Researcher: The target is a bacterial protein with a cupin type-2 domain, and the binder is a nanobody, numbered sequentially along its chain.

Target sequence: MSDSNWKVFVVDALRSQLDGAPVEYQEFLKVLALSCGIYHLAAGSTDMQSPHDEDEVYHVLSGRARMRLGDEERDVTPGTLLYVGATTDHSFFEIEEDMTLLVFFTGTAG

Starting nanobody: QVQLVESGGGLVQPGRSLRLSCAASGYTFSIVLGAWYRQAPGKQRELVASIYRGGATYYADSVKGRFTISRDNGKNTVYLQMNSLKPEDTAVYYCNVNSRNYWGQGTQVTVSS

Predicted complex (target, then binder):
Amino acid sequence: MSDSNWKVFVVDALRSQLDGAPVEYQEFLKVLALSCGIYHLAAGSTDMQSPHDEDEVYHVLSGRARMRLGDEERDVTPGTLLYVGATTDHSFFEIEEDMTLLVFFTGTAG
Amino acid sequence: QVQLVESGGGLVQPGRSLRLSCAASGYTFSIVLGAWYRQAPGKQRELVASIYRGGATYYADSVKGRFTISRDNGKNTVYLQMNSLKPEDTAVYYCNVNSRNYWGQGTQVTVSS
């Protein structure tokens, strides 16, 4: 058990902890200012989201889909990084290949 | 310290309803995923229902049409409304929010004549 001010994560280890469920989210880090998780969306699944108070960054590790960002749409593929400001409508759709992503949230209100 | 507290279980007759509640204290980020799992004696824990932010839901086939998962955005609370209960729904029910690293004690649901 460590109380250090730093932690190290290996993406392949995070991916191996997923159970294979069609839609899955696992937070792997939570500190005051930041929450980080790994998110999985099987091909053909639905990702519906509503506005929220956190800024987010998504990092696409694998898969192919489209991303709705406010009034615009973008193709997303591995290596894509997306910043989404608080309260902005966004969602993944037309998920053609199983998606796996990292998600980083800012701390809310505090 | 994240703490999950399940409540609302009990002993009921078949065909009746129960409403489970899950309170998550010590968690300050948006809940991406709220979920209910159950574990019957001698079986592995299984996913019953999940709800993603924005309201999208998923249900196991064995409960679809009978159970409803919901959430209260203002209280960090996840609910499971269980209608038309059957003996095979007997299990300890556990909630989960965002991370399988946080589990509560669960709440027992027993459906028996």

Where is the site?

Modeller: It includes an exposed strand from target Val23 to Glu27, an aromatic patch around Tyr25 and Phe105, and the acidic Asp19, Glu54 and Glu56. All structures and outcomes here are computed, and none reflects a measured affinity. Each design is compared with the template, the best design so far.

Researcher: What about Y27M+R100Y? Binder Tyr27 hydrogen-bonds to target Glu27 and lies against Lys30, while Arg100 forms salt bridges with Asp19 and Glu24.

Modeller: Predicted binding is weaker, and no reliable pose emerges. Methionine lacks the hydroxyl and tyrosine lacks the positive charge, so either loss could matter.

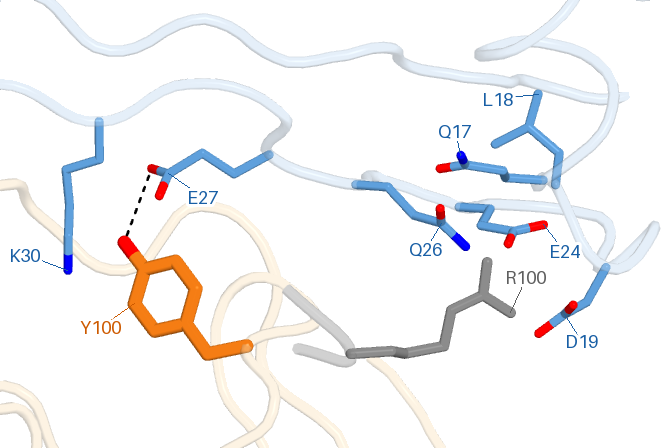
R100Y near target Asp19, Glu24 and Gln26, with the old side chain gray, the new one orange and target residues blue. In every panel, a dashed line is a polar contact in that particular model; the text follows the consensus of the predictions, so the two can differ.

Researcher: And V32F+Y52W? Val32 in CDR1 touches target Tyr25 and Phe105. Tyr52 in CDR2 rests on target Val23 and hydrogen-bonds to its backbone.

Modeller: The pair is predicted to be harmless, with no real gain, so the template stays. Both new rings touch target Tyr25 and Tyr39, but the bond to Val23 goes. Extra packing may simply offset that loss.

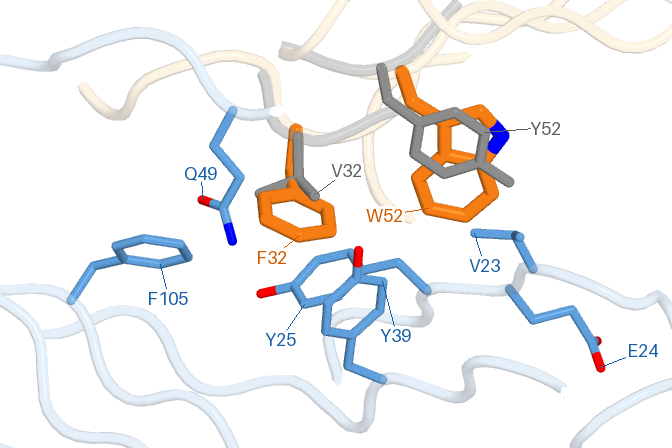
V32F+Y52W with target Val23, Tyr25, Tyr39 and Phe105.

Researcher: L33F+Y52R changes Leu33, which leans on target Tyr25, along with that same Tyr52.

Modeller: It comes out behind in the prediction, without a dependable pose. A flexible, charged arginine may replace a ring poorly beside Val23, though this design alone cannot separate the swaps.

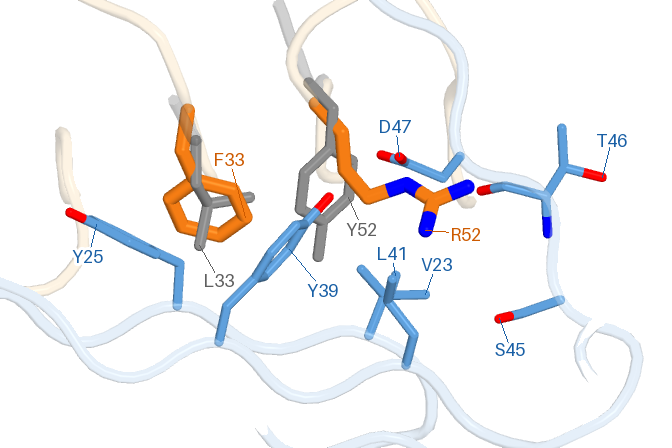
L33F+Y52R overlaid on the template's pose, near target Val23, Tyr25 and Tyr39.

Researcher: In S30D+N98K, Ser30 starts out hydrogen-bonded to target Glu54. Asn98 in CDR3 touches target Tyr25 and pairs backbone to backbone with Glu27.

Modeller: That is predicted to be harmful, and the binder's placement becomes uncertain. Aspartate could repel Glu54, or lysine could crowd the backbone pairing.

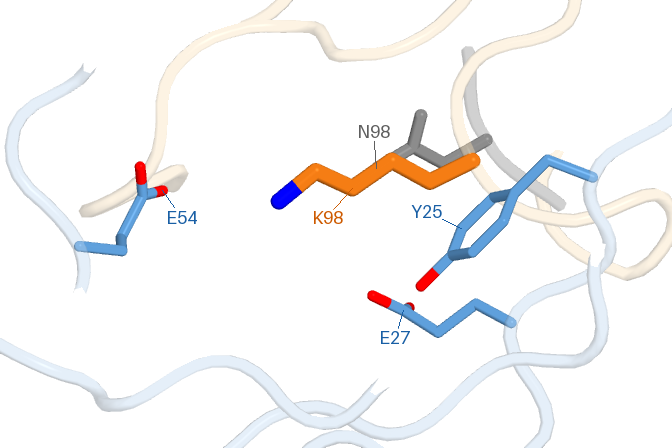
N98K with target Tyr25, Glu27 and Glu54.

Researcher: How does V32I+R100A fare? It alters the valine on target Tyr25 and Phe105, and the arginine bridging Asp19 and Glu24.

Modeller: Predicted binding is weaker, with no trustworthy pose. Isoleucine adds little bulk, whereas alanine cannot form salt bridges, making R100A the likelier cause.

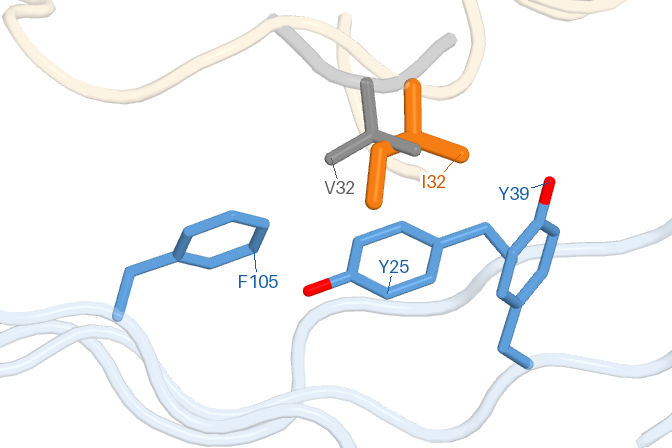
V32I beside target Tyr25, Tyr39 and Phe105.

Researcher: What does V32I do alone, against those same Tyr25 and Phe105 rings?

Modeller: The prediction is essentially unchanged, and the template stays. Isoleucine keeps both contacts, and binder Ser99 gains a hydrogen bond to target Gln26. This points to R100A as the problem in the previous design.

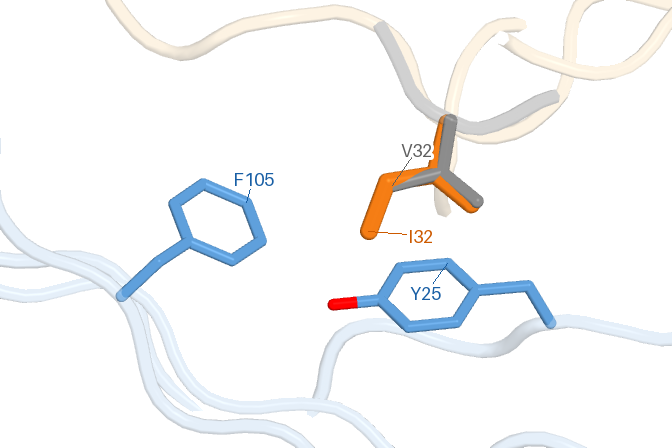
V32I with target Tyr25 and Phe105.

Researcher: S30K+N98Y returns to the serine bonded to target Glu54 and the asparagine paired with Glu27. What happens?

Modeller: It falls behind in the prediction, with no settled pose. Lysine might seem to suit Glu54, but both replacements are larger, and either could disrupt a close fit.

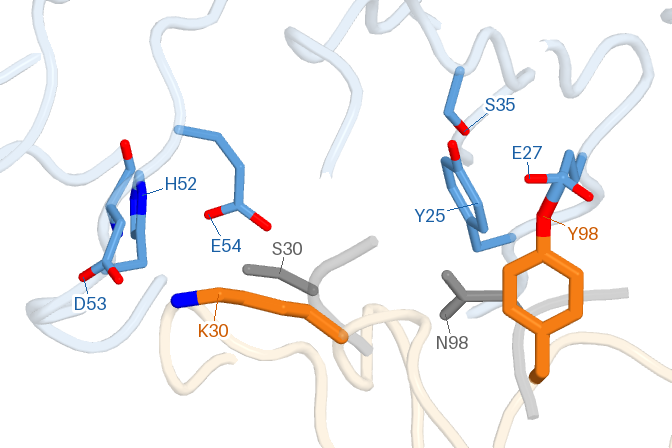
S30K+N98Y near target Tyr25, Glu27 and Glu54.

Researcher: And G54D+S99D? Binder Gly54 only grazes target Met48 and Gln49, and Ser99 brushes Gln26 and Glu27.

Modeller: The pair is predicted to be harmful, and leaves the pose unresolved. Added negative charge probably suits this acidic surface badly, although losing glycine's flexibility could also contribute.

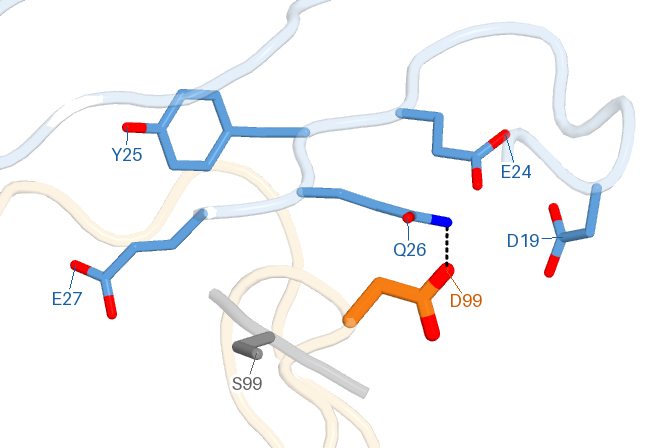
S99D near target Asp19, Glu24, Gln26 and Glu27.

Researcher: What about L33F by itself, where leucine touches target Tyr25?

Modeller: Predicted binding is stronger, and this becomes the template. Phe33 covers both Glu24 and Tyr25, plausibly because a flat ring offers the strand more surface. Binder Tyr52 moves from Val23 onto target Tyr25 and Tyr39, while binder Ser50 takes over bonding to the Val23 backbone. The earlier L33F+Y52R result therefore probably reflects the arginine.

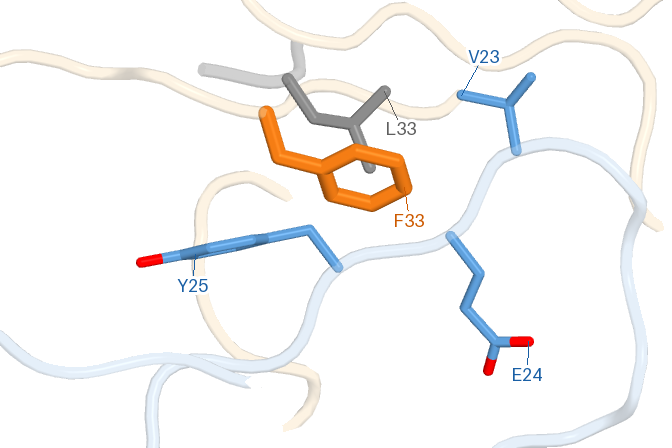
L33F against target Val23, Glu24 and Tyr25.

Researcher: On that template, consider Y27R+R100K. Tyr27 contacts target Glu27 and Lys30. Arg100 bridges Asp19 and Glu24 and hydrogen-bonds with Gln17 and Gln26.

Modeller: It comes out ahead in the prediction, and both swaps carry forward. Lys100 preserves all those interactions, suggesting that positive charge is what counts there. Arg27 finds no lasting partner, while binder Arg53 gains a hydrogen bond to target His52. These contacts don't clearly explain the gain or assign it to either swap.

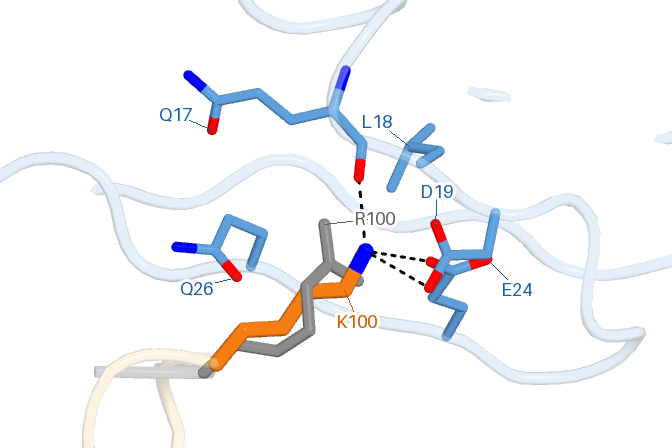
R100K with target Gln17, Asp19, Glu24 and Gln26.

Researcher: Next is F33L+Y52F. Phe33 lies on target Glu24 and Tyr25, and Tyr52 on Tyr25 and Tyr39.

Modeller: Predicted binding is much weaker. Leu33 still reaches both its partners, but Phe52 leaves Tyr25 and touches Val23, Glu24 and Tyr39. Binder Ser50 loses its bond to Val23, and Ala56 loses its packing. Undoing L33F probably costs something, and the missing hydroxyl may add to it.

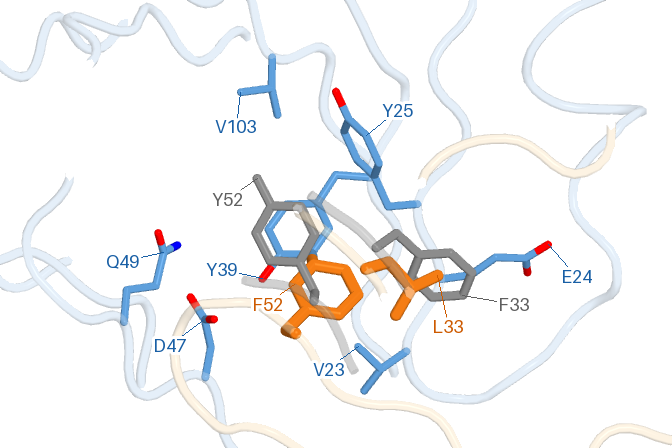
F33L+Y52F among target Val23, Glu24, Tyr25 and Tyr39.

Researcher: What of S30P+Y58L? Ser30 now only skims target Glu54, while the binder's Tyr58 in CDR2 sits on Pro22 and Val23.

Modeller: It lands far behind in the prediction. The pose shifts, and Pro30 meets target His52, Glu54 and Phe105, but Leu58 holds no stable contact. Binder Phe33 also loses Glu24, and Tyr52 loses Tyr39. The new contacts apparently cannot make up for the loosened grip along the strand.

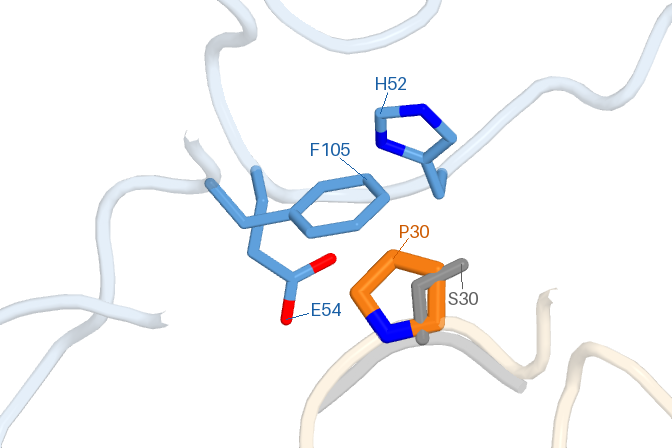
S30P near target His52, Glu54 and Phe105, with the template overlaid on the variant's pose.

Researcher: S30Y+R53Y changes that serine together with Arg53 in CDR2, which contacts target His52 and Phe105 and forms salt bridges with Glu54 and Glu56.

Modeller: This is predicted to be harmful. Tyr30 hardly reaches target Asp53. Tyr53 lies against His52, Glu56 and Phe105, but the salt bridges and the hydrogen bond to His52 disappear. A neutral ring probably fills the space without satisfying its charges.

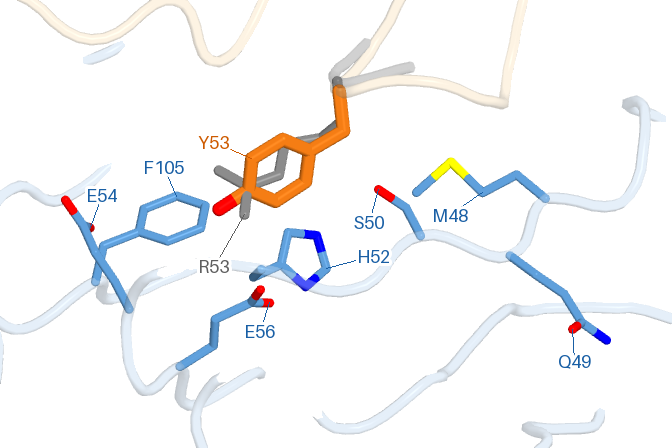
R53Y with target His52, Glu54, Glu56 and Phe105.

Researcher: And T57A+N98T? Thr57 in CDR2 lightly touches target Val23 and Thr46, and Asn98 packs and pairs backbones with Glu27.

Modeller: Binding is predicted to be far weaker. Yet Thr98 keeps both interactions, Ala57 still grazes Val23, and binder Arg27 gains a salt bridge with target Glu27. The contacts leave this drop unexplained.

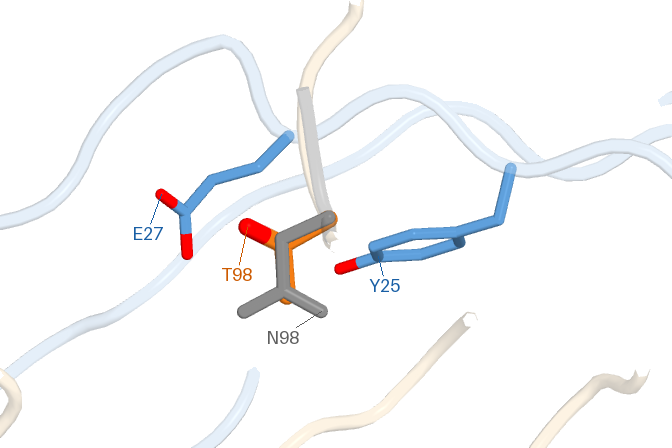
N98T beside target Tyr25 and Glu27.

Researcher: What does Y58N do, at the binder tyrosine covering target Pro22 and Val23?

Modeller: It is predicted to be very harmful, and no credible pose remains. This single swap shows that the position matters in the prediction. Since leucine also loses the contact, that nonpolar patch probably needs a broad ring.

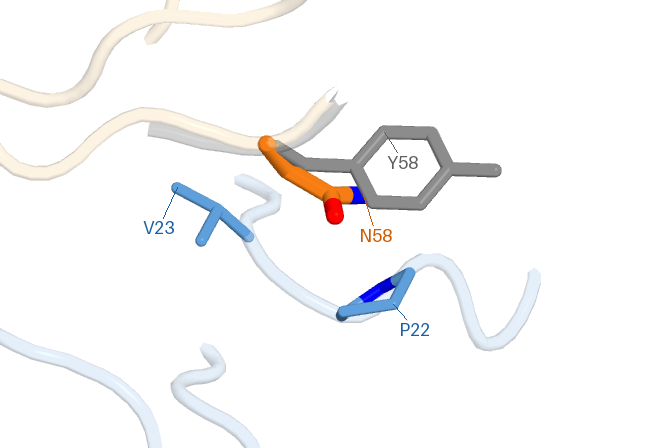
Y58N overlaid on the template's pose, near target Pro22 and Val23.

Researcher: How about F29G+T57N? Phe29 in CDR1 originally lay against target Lys30, Phe105 and nearby residues, but has no persistent contact in this template. Thr57 brushes Val23 and Thr46.

Modeller: Predicted binding is stronger, so this becomes the template. Asn57 hydrogen-bonds to target Tyr39, and Gly29 just grazes Lys30. The binder's framework Leu47 gains contact with Val23, while Ser50 and Ala56 lose theirs. The new bond may help, as may removing an idle ring, but neither swap is isolated.

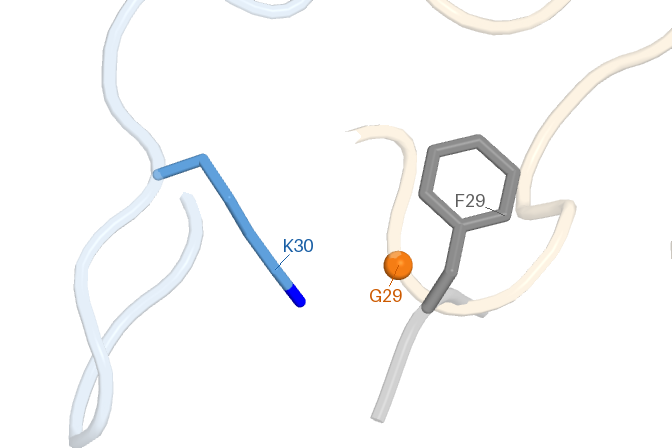
F29G near target Lys30.

Researcher: Which design is best overall?

Modeller: That one, carrying Y27R+F29G+L33F+T57N+R100K. Its predicted binding is far stronger than the starting nanobody's, although the modelled interface is only moderately certain.

Final sequence: QVQLVESGGGLVQPGRSLRLSCAASGRTGSIVFGAWYRQAPGKQRELVASIYRGGANYYADSVKGRFTISRDNGKNTVYLQMNSLKPEDTAVYYCNVNSKNYWGQGTQVTVSS

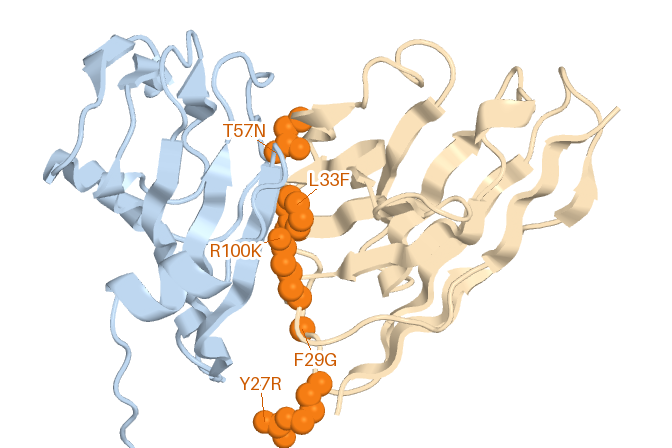
The whole final complex, with the target pale blue, the binder pale orange and the side chains that differ from the start as orange spheres.

Researcher: So what does this target want from a binder?

Modeller: The predictions favor aromatic cover over target Pro22 to Tyr25 and nearby Tyr39, supplied by binder Phe33, Tyr52 and Tyr58. Single swaps support the rings at 33 and 58. Position 32 accepts valine or isoleucine against target Tyr25 and Phe105.

They also favor a positive charge at each acidic patch, with binder Arg53 facing Glu54 and Glu56, and lysine or arginine at 100 facing Asp19 and Glu24. Small polar residues complete the interface: binder Asn57 bonds to target Tyr39, Ser99 to Gln26, and Asn98 through its backbone to Glu27. Every design replacing Asn98 falls behind in the prediction, though each also carries another swap.

The predictions argue against neutralizing positions 53 or 100, adding acids near the target's own, putting arginine at 52, or shrinking the rings at 33 and 58. The warnings that rest on paired swaps are the least certain.